The target is a glutathione transferase from flowering plants (Mesangiospermae).

Target sequence: MHKPELLGGGSLEQFAMVDVWLEVEAHQHHPAAGAIVMQCLITPLIGGERDQAVIDENADKLRAMFEIYEARLSRSKYLAGDFVSAADLSHFPLMRYYATMVEALPHVRAWCEDLAARPAARKVAELMPLDFWLSKKDEQ

Starting minibinder sequence: MTYQEMLAENFGYYLDVMNSGLTDEEKFAKLNKFIAKEFKKAKKKFSKAADDKSGADFFYHFEGFAALGFLAAVVTVAEEEAKAN

All structures and binding outcomes described here are computed predictions, and none has been measured in the laboratory.

## Step 1: Y14R+E81I

Introducing Y14R+E81I into the binder leaves predicted affinity about the same. The original Y14 and E81 only graze the target near H2 and L7. The new R14 forms a salt bridge with target E5, which I81 just reaches, but binder Q4 and F11 lose contact with target A26 and A86, respectively. Gains and losses may cancel, and the starting sequence remains the working design.

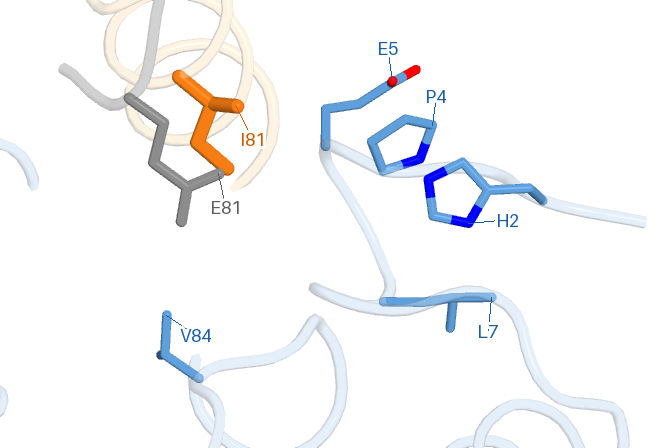
E81I is shown with the old side chain in gray, the new one in orange, and target H2, E5, L7 and V84 in blue. These views use one predicted model apiece and draw its polar contacts as dashes; the text goes by what most predictions agree on, which may be fewer bonds.

## Step 2: F39D

F39D is predicted to be harmless but brings no gain and is not kept. In the binder's second helix, F39 rests against target L127 and M128, whereas aspartate retains only L127. Binder F62 picks up M128, which may compensate.

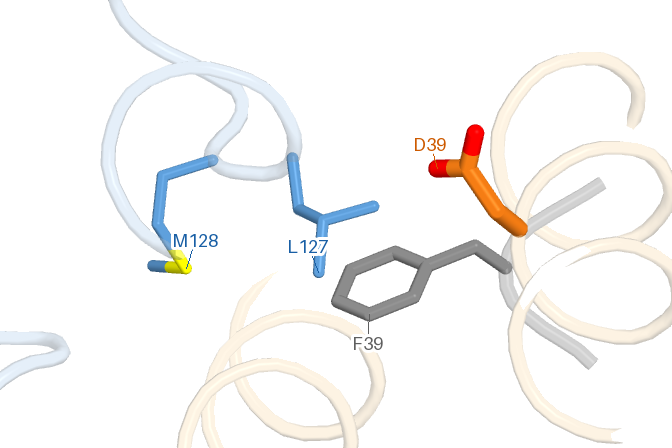
F39D appears beside target L127 and M128.

## Step 3: F39Y+F70L

The predicted effect of F39Y+F70L is neutral. Tyrosine, like aspartate, keeps target L127 and cedes M128 to binder F62. In the third helix, F70 spans target L22, A86 and S90, while leucine settles against L89 and S90. This largely nonpolar surface seems to accept either arrangement, and the working design is unchanged.

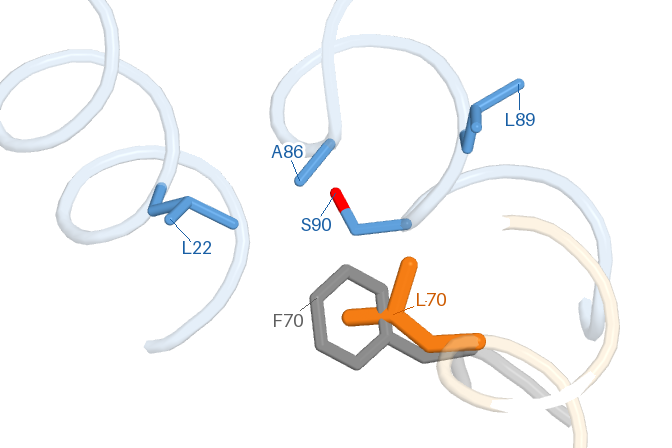
F70L is drawn with target L22, A86, L89 and S90.

## Step 4: G69A+T76V

G69A+T76V is expected neither to help nor to hurt, and is set aside. The added methyl group at position 69 firms up faint contacts with target V124 and M128, and valine extends the threonine's contact with target A120 to P119 and K123. Binder F70 and V74, however, lose target L22 and L89, perhaps offsetting the new packing.

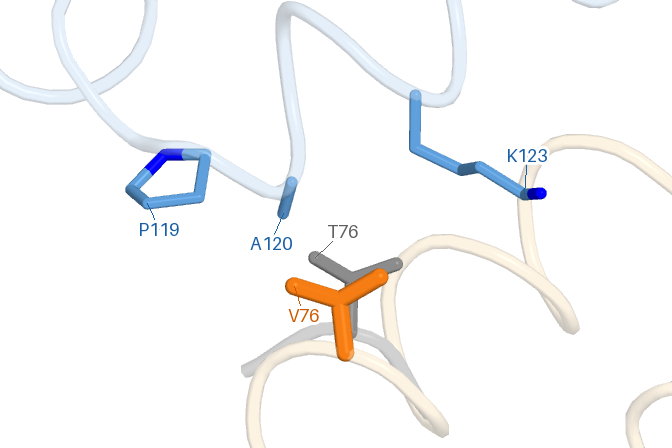
T76V is shown with target P119, A120 and K123.

## Step 5: F46Y+K53L

With F46Y+K53L, predicted affinity holds steady. The ring at binder position 46 exchanges target F132 for W133, another aromatic partner. In the binder's loop, leucine makes less contact with target I46 than lysine does, despite being more hydrophobic. Neither substitution is retained.

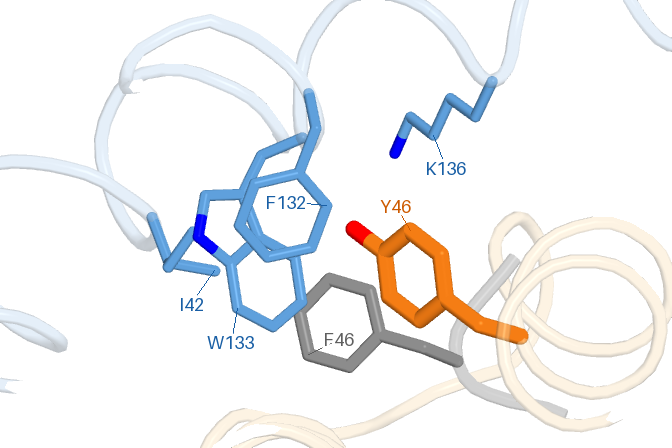
F46Y appears among target I42, F132, W133 and K136.

## Step 6: F39V+F70N

F39V+F70N makes no appreciable difference to predicted binding and is not adopted. Valine gives up target M128 and only brushes L127. Asparagine keeps target S90 but loses L22 and A86. Binder F11 and F65 take up target L22 and L127, so neighbors may cover for the missing rings.

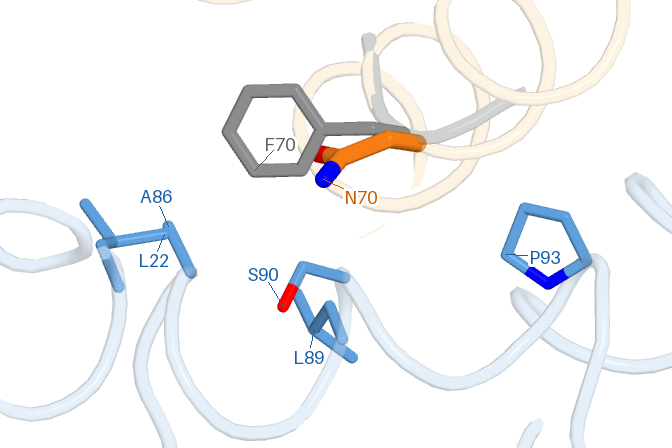
F70N is drawn with target L22, A86, L89, S90 and P93.

## Step 7: F11V

F11V, in the first helix, is predicted to be harmless. Phenylalanine lies against target A86, while the shorter valine only skims target L7. The A86 contact appears dispensable, but with nothing gained the working design keeps F11.

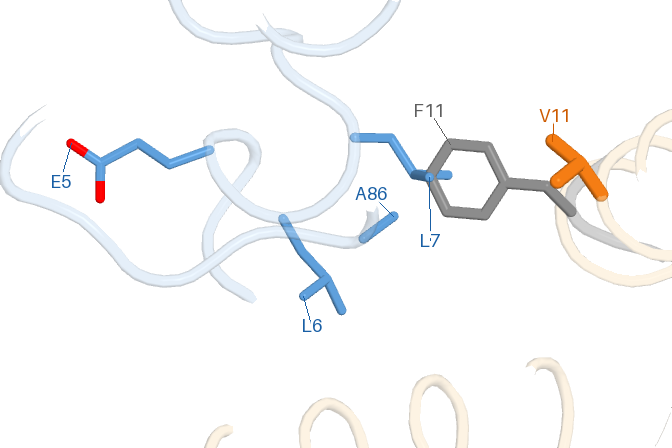
F11V is shown near target E5, L6, L7 and A86.

## Step 8: Y14N

Y14N is predicted to weaken binding and is rejected. The tyrosine's light touch on target H2 and L7 gives way to no lasting contact, and binder F11 and F70 lose target A86 and L22. Since arginine is tolerated here in step 1, a long side chain may help seat this part of the binder in a way that short, polar asparagine cannot.

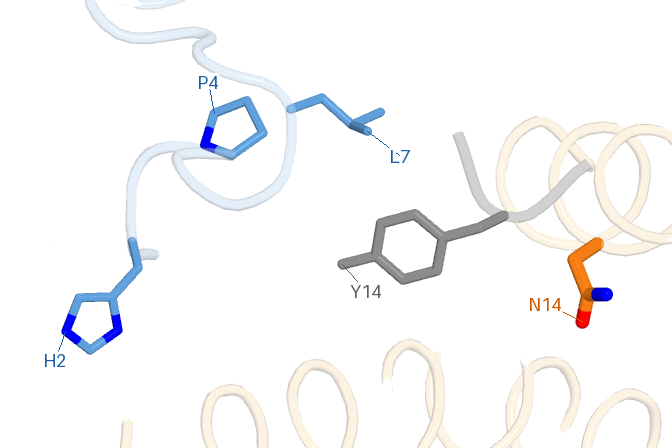
Y14N appears beside target H2, P4 and L7.

## Step 9: S47N

Predicted affinity is essentially unchanged by S47N. The serine, in the second helix, sits at the fringe of target F132, whereas asparagine leans against target K136. Contact with a flexible lysine may be worth little, and S47 stays.

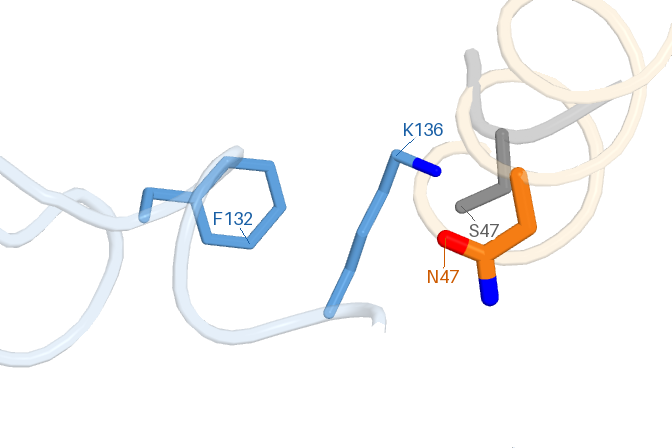
S47N is drawn with target F132 and K136.

## Step 10: F65L+E80L

F65L+E80L is predicted to strengthen binding, and this variant becomes the working design. Both positions lie in the third helix. Position 65 moves from target M128 to F132, and position 80 stays against target P119, where leucine plausibly suits the nonpolar proline ring better than charged glutamate does. Elsewhere, binder V74 shifts from target L89 to L6, and binder F11 leaves target A86. Because the substitutions arrive together, neither can take the credit alone.

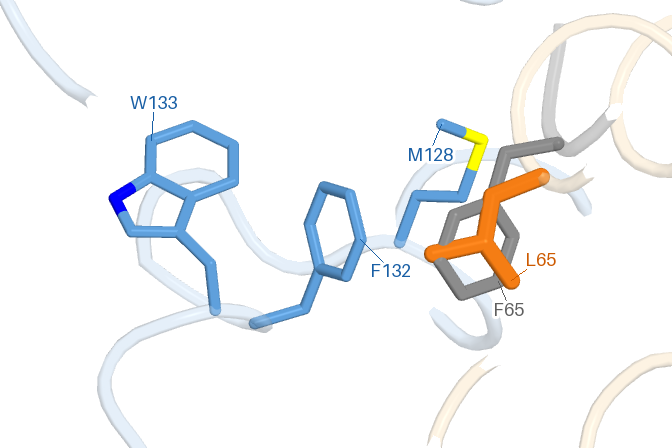
F65L is shown with target M128, F132 and W133.

## Step 11: K53M+G69F

Predicted affinity falls sharply with K53M+G69F, and the pair is discarded. Methionine loosens the loop's hold on target I46. Phenylalanine presses against target P93, V124 and M128, which glycine only approaches. Alanine at 69 and leucine at 53 are tolerated in earlier pairs, so a likely explanation is that the ring is too bulky where the helix runs close to the target, although this step does not isolate it.

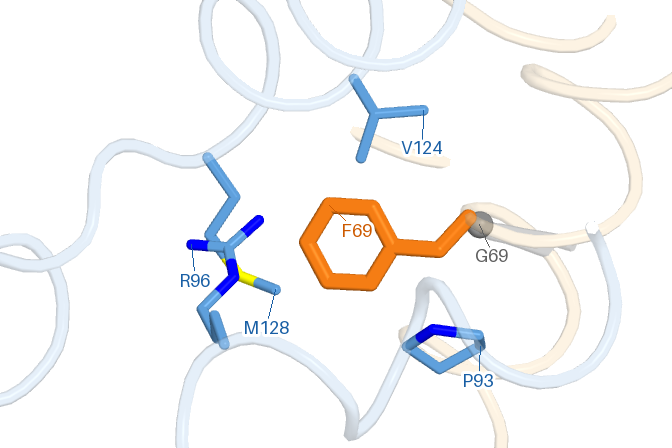
G69F appears among target P93, R96, V124 and M128.

## Step 12: F58D+E81I

F58D+E81I is expected to hurt badly and is not carried forward. Binder F58 lies against target I42 and I46, which aspartate scarcely reaches. Isoleucine removes the repulsion between binder E81 and target E5 but finds no stable partner. The binder also shifts on the target, and its L65 loses target F132. As E81I is tolerated in step 1, the more probable cause is a charge placed beside the target's hydrophobic isoleucines.

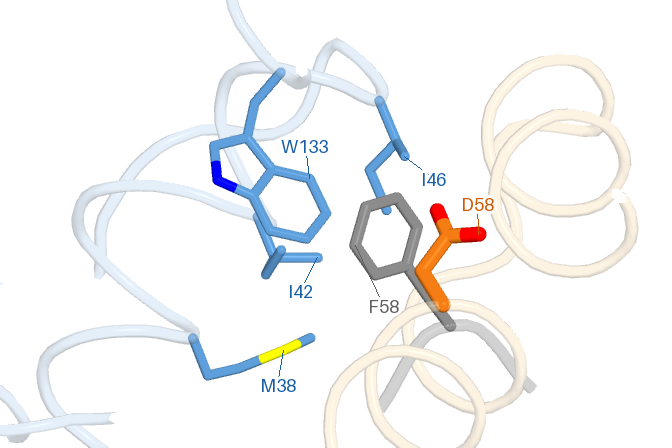
F58D is drawn with target M38, I42, I46 and W133.

## Step 13: A72Q

A72Q has a neutral predicted effect. Alanine lies just within reach of target K123 and L127, and the longer glutamine rests against both. The fuller contact brings no evident benefit, so the working design keeps A72.

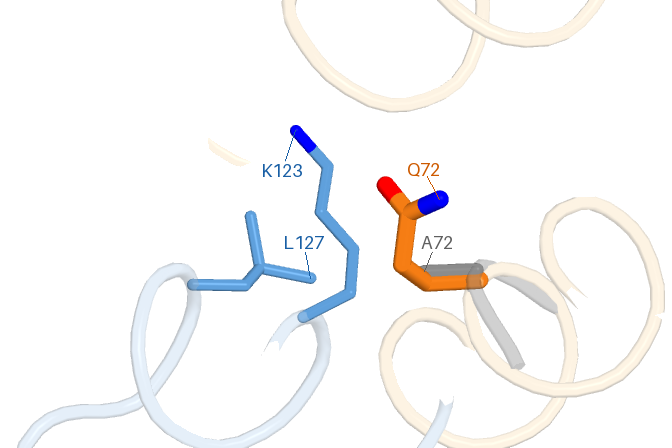
A72Q is shown beside target K123 and L127.

## Step 14: A73W+E81R

The predicted effect of A73W+E81R is strongly negative, and both substitutions are dropped. Alanine fits against target L89 and F92, while tryptophan also reaches L115, R118, A120, A121 and V124. Arginine turns the repulsion with target E5 into a salt bridge. Yet binder F39, K53 and F70 lose target M128, I46 and S90, respectively. These scattered losses suggest that the large indole disturbs how the binder sits, though a cost from arginine cannot be excluded.

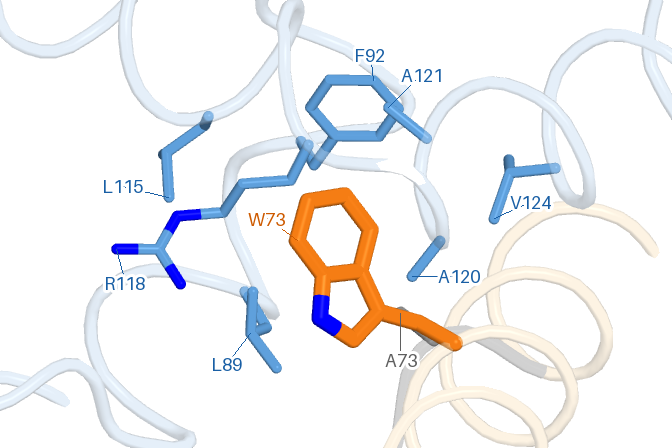
A73W appears among target L89, F92, L115, R118, A120, A121 and V124.

## Step 15: F70Y

F70Y is predicted to be harmless, without earning a place in the working design. Tyrosine keeps target L89 and S90 and trades L22 and A86 for P93. Together with the leucine and asparagine variants, this suggests that position 70 is permissive.

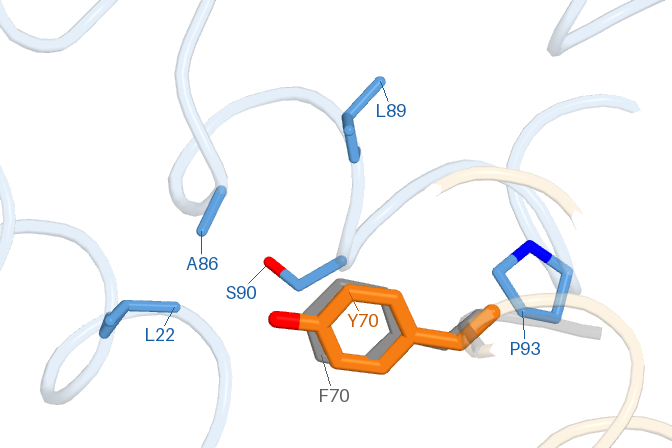
F70Y is drawn with target L22, A86, L89, S90 and P93.

## Step 16: G55M

G55M leaves predicted binding where it stands and is not retained. Methionine lies against target M38 and I46, which glycine hardly meets. The chemistry looks suitable, and the contacts do not explain the lack of benefit.

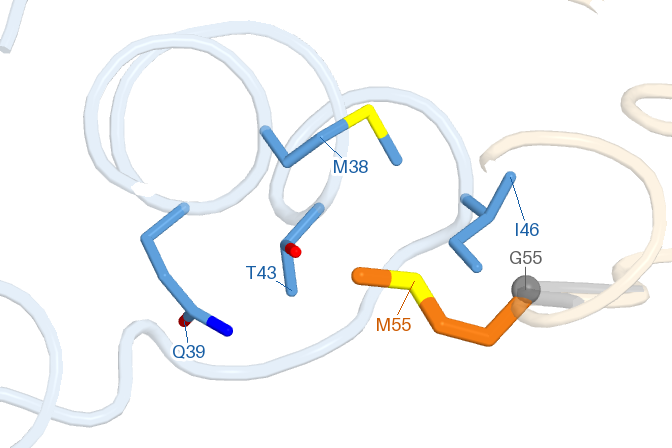
G55M is shown with target M38, Q39, T43 and I46.

## Step 17: F58T

Predicted affinity rises with F58T, which joins the working design. Threonine keeps target I42 and gives up I46. Meanwhile, binder F46 and A50 gain target L45, and binder F62 gains target Y97. The smaller side chain may let its neighbors settle closer. Unlike the aspartate of step 12, threonine is uncharged and offers a methyl group to this hydrophobic patch.

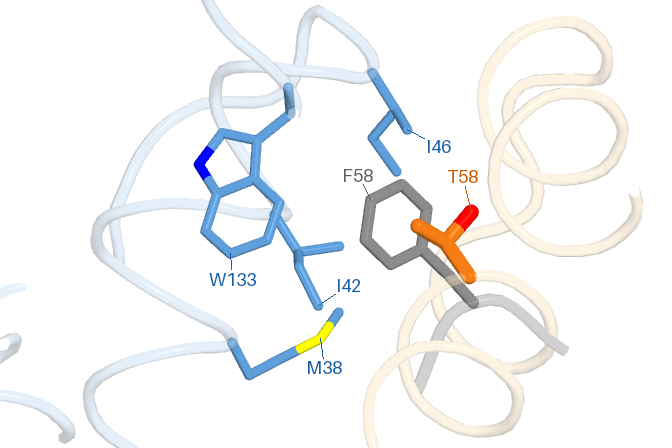
F58T appears among target M38, I42, I46 and W133.

## Step 18: A72Q+L80E

A72Q+L80E is predicted to be harmful and is rejected. Glutamine engages target K123, V124 and L127 more fully than alanine does, and the restored glutamate still meets target P119, but binder F62 loses target Y97. A72Q alone is neutral in step 13, so the result points to the loss of L80, with the caveat that the earlier design lacks F58T.

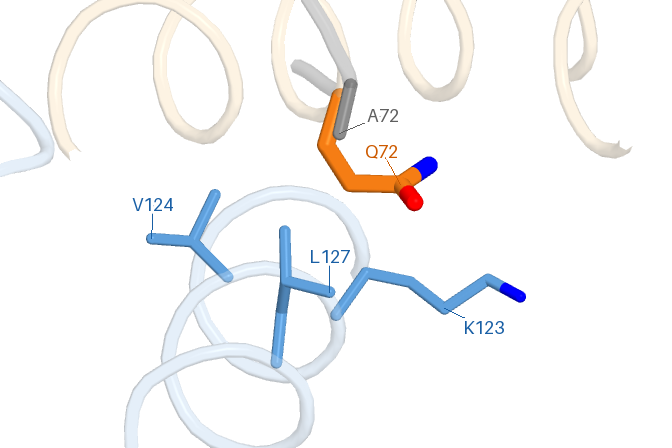
A72Q is drawn with target K123, V124 and L127.

## The resulting design

The best design overall carries F58T+F65L+E80L, and its predicted binding is far stronger than that of the starting sequence.

Final sequence: MTYQEMLAENFGYYLDVMNSGLTDEEKFAKLNKFIAKEFKKAKKKFSKAADDKSGADTFYHFEGLAALGFLAAVVTVAELEAKAN

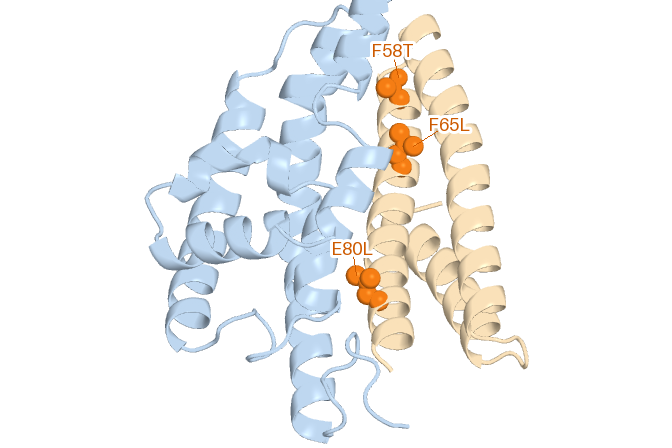
The final complex is shown with the target in pale blue, the binder in pale orange, and the F58T, F65L and E80L side chains as orange spheres.

## What the predictions favor

The predictions favor a largely hydrophobic face on the binder's third helix. Binder F59 and F62 cover the target around V37, M38 and I42, with F62 extending to target L94, Y97 and W133, while binder E63 hydrogen-bonds to target H30. The second helix adds F46 against target L45, F132 and W133, and a salt bridge from D51 to target K136. Binder D51, F59, F62 and E63 are never varied, so their importance is inferred from structure alone.

Among the positions tested, the favored combination is a small, uncharged threonine at 58 beside target I42, leucine at 65 against target M128 and F132, and leucine at 80 against target P119. Positions 69 and 73 appear to need small side chains, and position 14 a long one, whereas 39 and 70 accept varied chemistry.

The predictions argue against asparagine at 14 and, on the evidence of paired substitutions, against aromatic bulk at 69 or 73 and acidic residues at 58 or 80. Added contact does not by itself raise predicted affinity, and this target seems to reward side chains that fit without displacing the rest of the interface.